Substitutions in a minibinder against a cytochrome c-552/4 domain-containing protein

The target is a cytochrome c-552/4 domain-containing protein from Spirochaetota.

Target sequence: MRIYIVWLLLLFAFLAARKNASFVGVAVCKKCHESEAIGNQYKSWQQSPHAKAYLLLKQEKALSLAKELSIENPSDNEKCLACHTTGLGKNPALWEDGVGCESCHGPGNMYNSYENHVALGNREVAYKKALSFGMYPILGTDGIKAREKVCRSCHNEKRPCYPKDPAEQQHQYLPLQLIADFAFPHRLRR

Starting binder sequence: SFEEFLADLNRKELKTVLAYVEERIAQYSSSSSSSSSSSSYRERVLEAYKEMKRLVERRLYGR

A model of the two together, with the target as the first chain:
Amino acid sequence: MRIYIVWLLLLFAFLAARKNASFVGVAVCKKCHESEAIGNQYKSWQQSPHAKAYLLLKQEKALSLAKELSIENPSDNEKCLACHTTGLGKNPALWEDGVGCESCHGPGNMYNSYENHVALGNREVAYKKALSFGMYPILGTDGIKAREKVCRSCHNEKRPCYPKDPAEQQHQYLPLQLIADFAFPHRLRR
Amino acid sequence: SFEEFLADLNRKELKTVLAYVEERIAQYSSSSSSSSSSSSYRERVLEAYKEMKRLVERRLYGR
């Protein structure tokens, strides 16, 4: 009887510890990734449309589309936030990040630390460490399926803002554009 | 562009991309049974993967 209770408590503690991935926000990533020494990935992202994705929900085009969809306020609507923010909009403090680093690379509460992210002189070891702490396996040609899945979670025909006009649908994100146009390089230096 | 993406790949990496593209072509060629999404969109996606295959094969085999 006592042995089973101890094993149940250990199992419960083990299961509870496994579920704690969470998003930390672009400001955490920026502390290191704005450095020119490693390539200033923050600047490349900041200049991209993904950085502005939440602000787009406040603009006239989004308000007009929301009215057509019977959505009162797209900037706090769950269906809009799912693609225009990081982490499905679950943390309002992160909404203004738009589609931040973690939207592509995964929630960073565990891998953002120096210990879990860096192996000086060995980027493959550093990447494997980050993967074991929740980074998404999207890098390189080996990661092409994982990258497609991340991109297609928003860039698909089922999203609320997918155009109904067939002429506009011709310009929608296609697999060729997915791999080439939106997998823009912001490589580490050194 | 996809051609620019391919330009930096070695032969092993190009074969990895080819295998991915072939898998997607097979997937979209055979999955007409749940065509609840637009058949026009599905056909455009299939065409895009076929074009990607052609481009990868040109890099690998010079065709």

All structures and effects on binding described here are computed by a model rather than measured.

Trial 1 makes E23Y/Y49R in the starting design, the first template. Binder E23 forms a salt bridge with target K145, while Y49 hydrogen-bonds to target E148 and rests on P175. Predicted affinity falls sharply, and the pair is discarded. The variant cannot be placed reliably on the target, so neither lost interaction can be singled out as the cause.

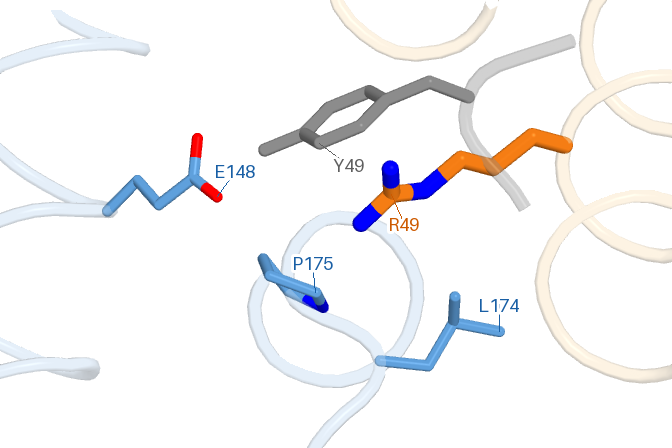
Y49R near target E148, L174 and P175, with the old side chain gray, the new one orange and target residues blue. Dashes in these pictures mark polar contacts in a single prediction; the discussion ignores those that don't recur across predictions.

Trial 2 tests D8E/Y20P. Binder D8 pairs with target R187, and Y20 lies against target I144, K145, E148 and I179, hydrogen-bonding to E148. Predicted affinity falls steeply, so the template stays. No dependable binding geometry emerges. Proline removes the ring and probably disrupts the second helix, although D8E may contribute.

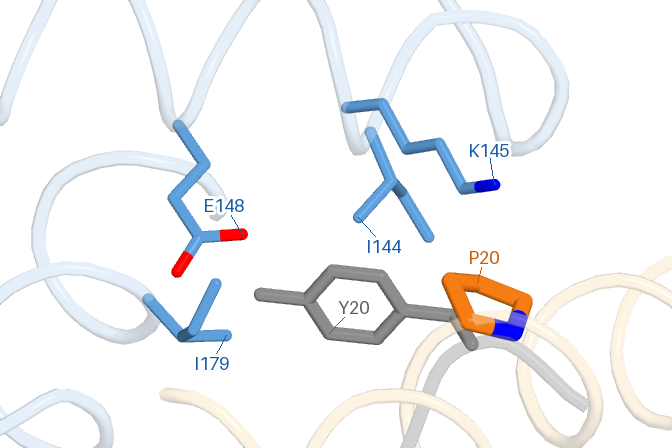
Y20P near target I144, K145, E148 and I179.

In trial 3, F5Y/E13K replaces residues that touch target I179 and T141, respectively. Predicted affinity is essentially unchanged, and neither substitution is kept. Y5 trades the nonpolar contact for a hydrogen bond to target R147, perhaps an even exchange, while K13 stays on T141.

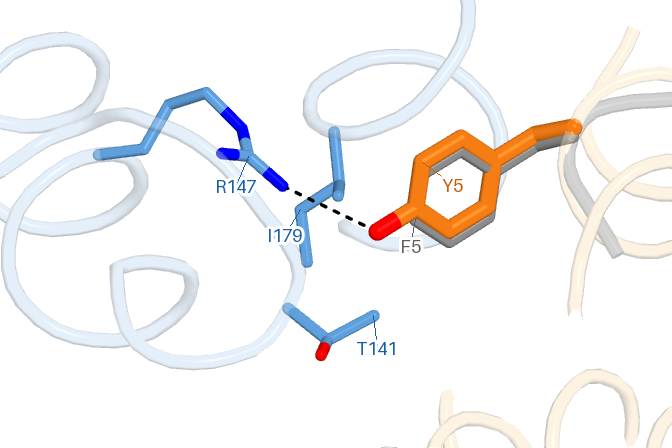
F5Y near target T141, R147 and I179.

Trial 4, F5H/E13R, alters the same contacts with target I179 and T141. Predicted affinity falls, leaving the template as it was. H5 only grazes target F184, while R13 keeps T141 and adds a salt bridge to target D142. The smaller, more polar ring may cost more than that bridge supplies.

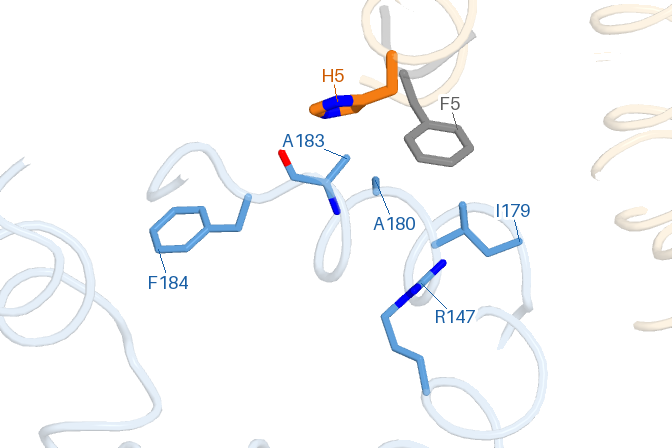
F5H near target R147, I179 and F184.

Trial 5 introduces S1P/R24E. Binder S1 brushes target A180 and D181, and R24 pairs with target E148 close to the like-charged K145. Predicted affinity holds steady, and the template is retained. P1 settles on A180, E24 finds no lasting partner, and binder Y20 loses target I179. Relief of charge repulsion may offset the lost salt bridge.

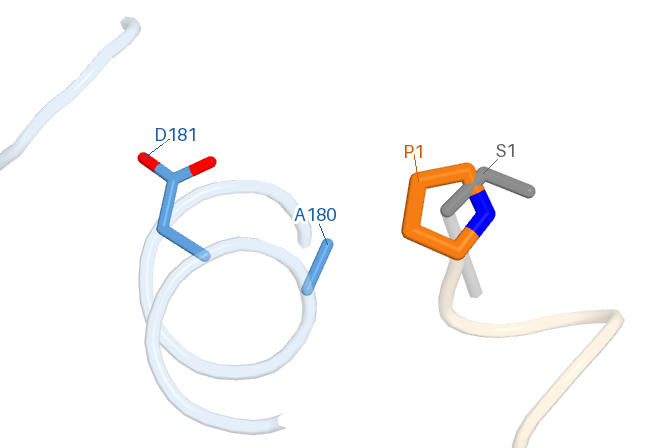
S1P near target A180 and D181.

Trial 6 makes L9H/S37N at two loop positions. L9 touches target T141, whereas S37 has no stable contact. With predicted affinity about level, neither is adopted. H9 still meets T141 and N37 only skims target K164, P166 and Q169, suggesting that little is gained or lost.

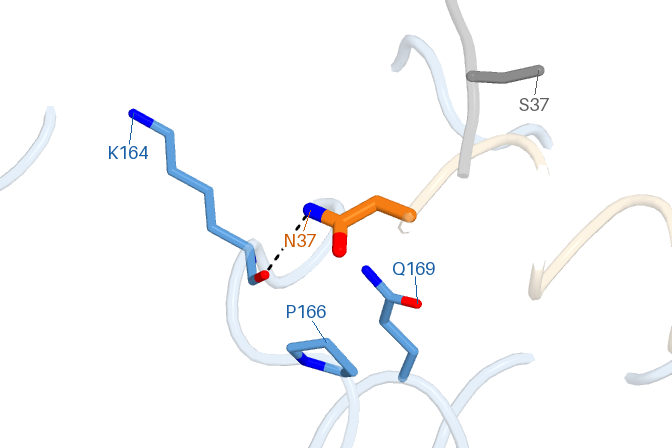
S37N near target K164, P166 and Q169, with the old binder superimposed on the new pose.

Trial 7 combines F5Y/Y20F. Both old rings touch target I179, and Y20 also covers I144, K145 and its hydrogen-bond partner E148. Predicted affinity rises, and this variant becomes the template. Y5 hydrogen-bonds to target R147, F20 retains I144, K145 and E148, and binder Y41 and R44 gain target L174. The hydroxyl at position 20 appears dispensable, but neither substitution is tested alone, so the gain belongs to the pair.

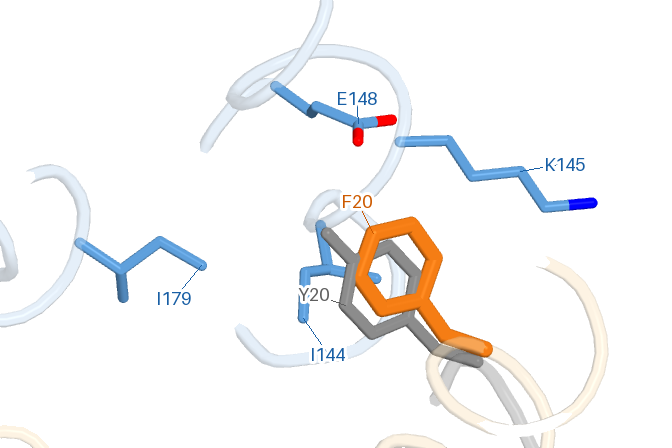
Y20F near target I144, K145, E148 and I179.

In trial 8, E13L/A48V changes residues resting on target T141 and P175, respectively. Predicted affinity falls, and the pair is dropped. V48 spreads across target L174, P175 and L176. L13 keeps T141, but binder L9 and V17 lose it, and the Y5 hydrogen bond moves from target R147 to T141. These rearrangements may outweigh the added packing.

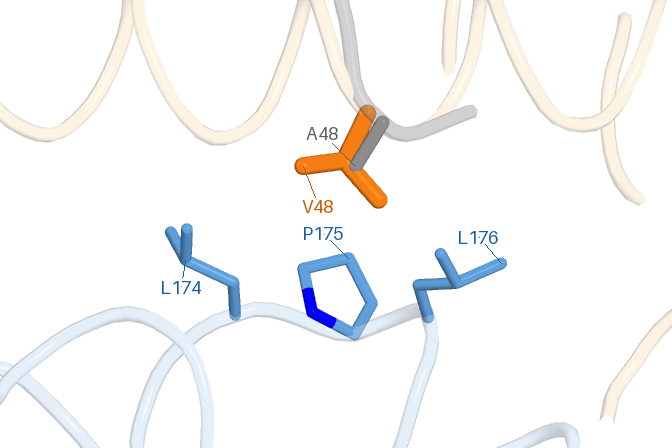
A48V near target L174, P175 and L176.

Trial 9 tests E13T/L55M, where E13 contacts target T141 and L55 just reaches target L176. A large fall in predicted affinity follows, and the template stands. T13 stays on T141, M55 has no steady partner, and binder Y41 gains target Y162. Binder L9 and V17 again lose T141, hinting that position 13 influences how its neighbours sit.

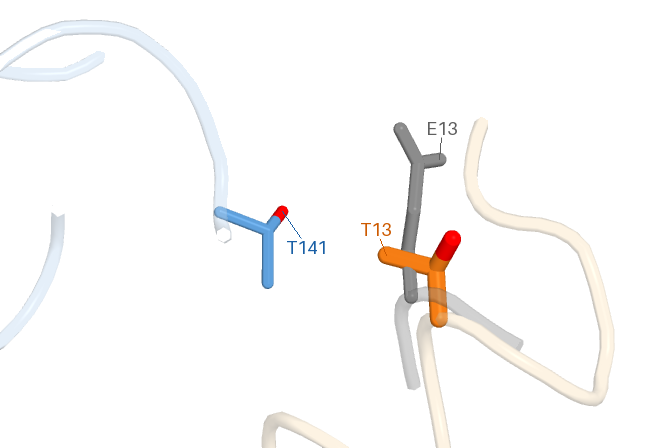
E13T near target T141.

Trial 10 introduces F20W/R44N. F20 lies on target I144, K145 and E148, while R44 hydrogen-bonds to target Q169 and touches L174. Predicted affinity scarcely moves, and neither is carried forward. W20 adds target I179 and a hydrogen bond to E148, N44 keeps only L174, and binder Y5 loses its bond to target R147. A larger ring seems to fit, with gains and losses roughly balanced.

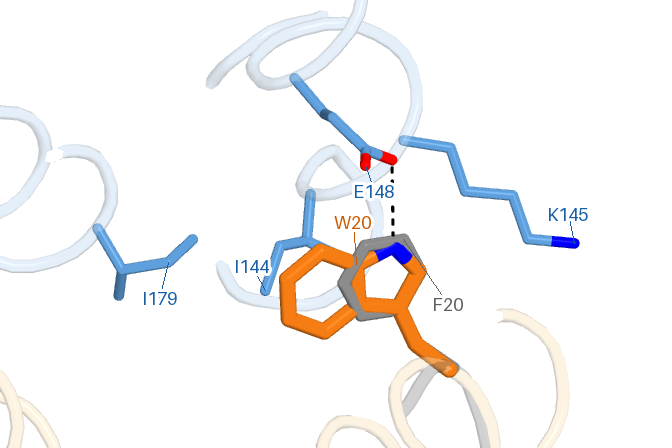
F20W near target I144, K145, E148 and I179.

In trial 11, F20M/R24M replaces the ring on target I144, K145 and E148 and the arginine paired with E148. Predicted affinity falls far below that of the template, which is kept. M20 contacts target T141 and D142 instead, M24 hardly reaches E148, and the binder's hydrogen bond to target R147 disappears. Since replacing R24 is tolerated in trial 5, loss of the ring is the likelier cause.

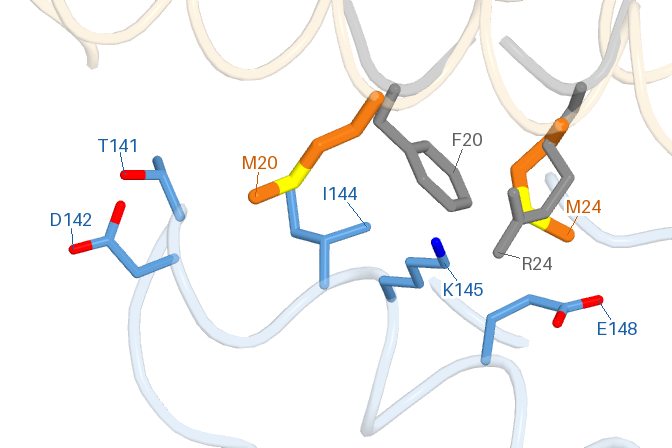
F20M/R24M near target T141, D142, I144, K145 and E148.

Trial 12 makes S1V/F20R. S1 lightly touches target A180, and F20 covers target I144, K145 and E148. Predicted affinity falls sharply, and the variant is set aside. Its placement is too uncertain for contacts to be read, but arginine may be a poor replacement for a nonpolar ring beside the positive K145.

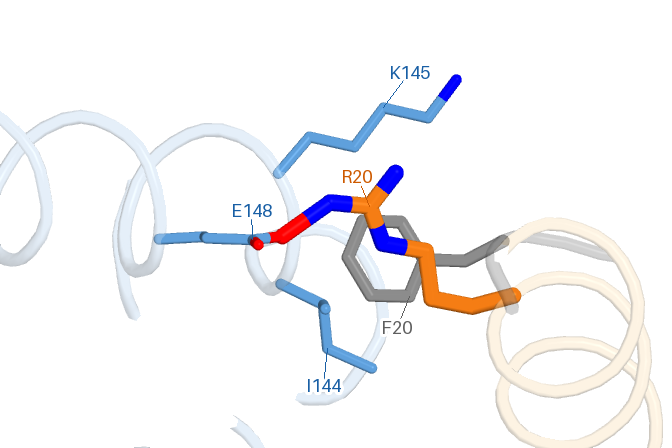
F20R near target I144, K145 and E148.

Trial 13 tests S37F/A48S. S37 has no regular partner, and A48 sits on target P175. Predicted affinity rises, and both substitutions enter the template. F37 lies along target N156, E157 and K158, while the flanking binder residues S36 and S38 gain hydrogen bonds to K158 and E157, respectively. S48 keeps P175 and hydrogen-bonds to the backbone of target L176. Anchoring of the loop, the new bond from a small side chain, or both could explain the gain.

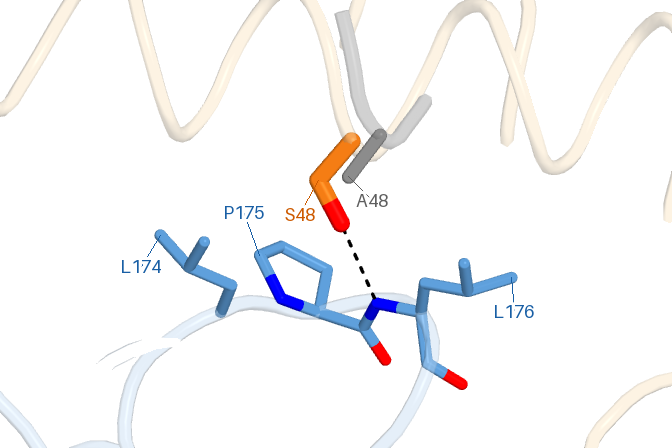
A48S near target L174, P175 and L176.

Trial 14 introduces F20V/E51R. In this template F20 touches target I144, K145, E148 and I179, and E51 touches target L176. Predicted affinity falls steeply, so both are rejected. The binder shifts, with V20 meeting I144 and L176 and R51 lacking a stable contact. Valine is probably too short to span the ring's site, though the charge reversal may also matter.

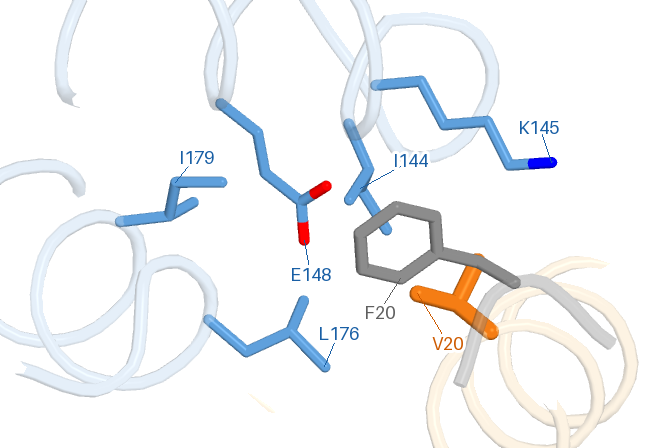
F20V near target I144, K145, E148, L176 and I179.

Trial 15 makes E4D/Y5F. E4 rests on target F184, while Y5 hydrogen-bonds to target R147 and touches A183. Predicted affinity is about the same, and the template remains. D4 loses its contact and F5 only brushes target T141 and R147, suggesting that the tyrosine's hydrogen bond is not essential here.

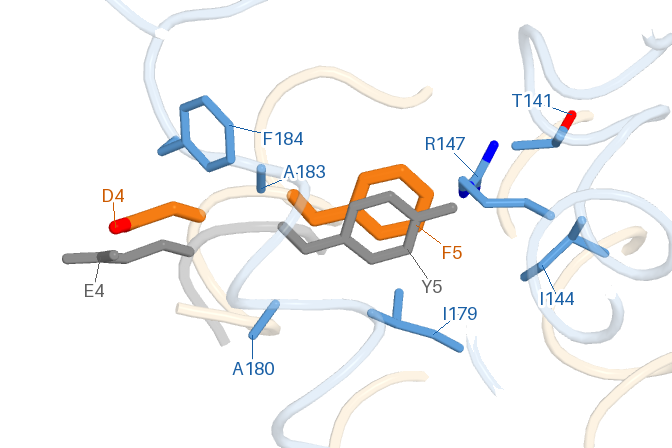
E4D/Y5F near target T141, R147, A183 and F184.

In trial 16, Q27E/V45S replaces a glutamine without a steady partner and a valine on target P175. Predicted affinity rises, making this the new template. E27 remains unengaged and S45 keeps P175. Binder Y41 regains target L174, which it lost in trial 13, while D8 gives up its salt bridge to target R187. A smaller residue at position 45 may help the third helix settle, but the contacts do not clearly explain the result.

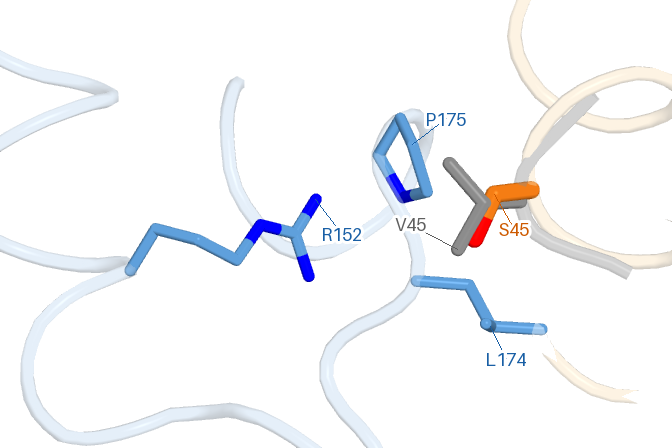
V45S near target R152, L174 and P175.

Trial 17 tests F2V/E13L. F2 lies against target L176 and I179, and E13 against target T141. Predicted affinity falls greatly, and the pair is discarded. V2 keeps L176 but exchanges I179 for A180. L13 stays on T141, yet binder L9 and V17 again lose it, and V17 also leaves target I144. Poorer packing at either site could be responsible.

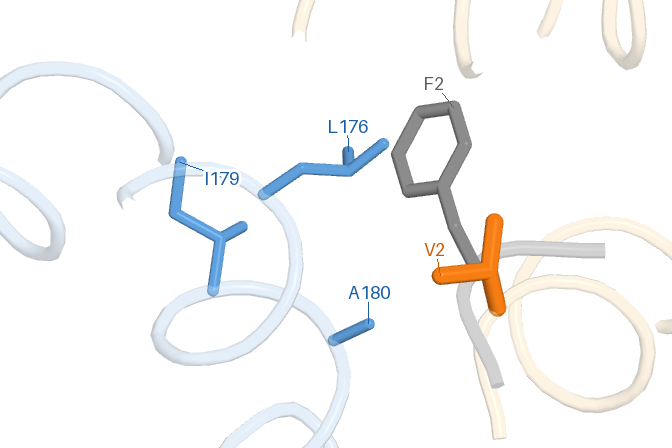
F2V near target L176, I179 and A180.

The best design comes from trial 16 and carries F5Y/Y20F/Q27E/S37F/V45S/A48S, with predicted affinity far above that of the start.

Final binder sequence: SFEEYLADLNRKELKTVLAFVEERIAEYSSSSSSSSFSSSYRERSLESYKEMKRLVERRLYGR

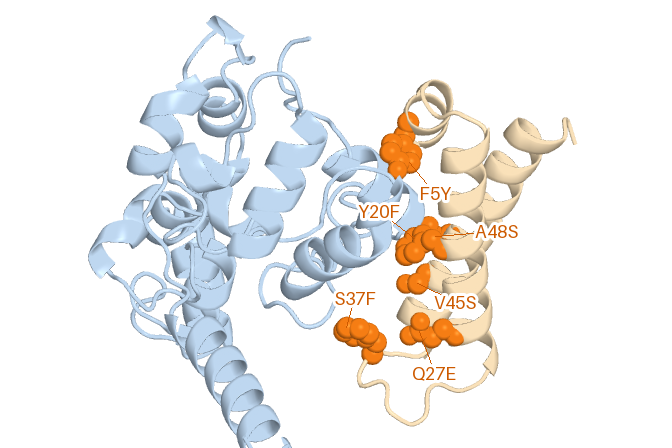
The final complex, with the target pale blue, the binder pale orange and the side chains that differ from the start as orange spheres.

The predictions favor an aromatic residue at binder position 20, spanning target I144, K145, E148 and I179, with phenylalanine or tryptophan both suitable. They also favor F37 against target N156 to K158 and serines at positions 45 and 48 beside target P175, although each gain arises in a pair of substitutions. Nonpolar F2 and M52 cover target L176 and I179, and binder L9, E13, T16 and V17 surround target T141. Binder E23 and R24 pair with the opposite charges of target K145 and E148, while Y41 and Y49 hydrogen-bond to target R152 and E148. Position 5 accepts tyrosine or phenylalanine. On similarly paired evidence, the predictions disfavor proline, methionine, arginine or valine at position 20, leucine or threonine at position 13, and the combinations that include F2V, F5H, A48V or Y49R.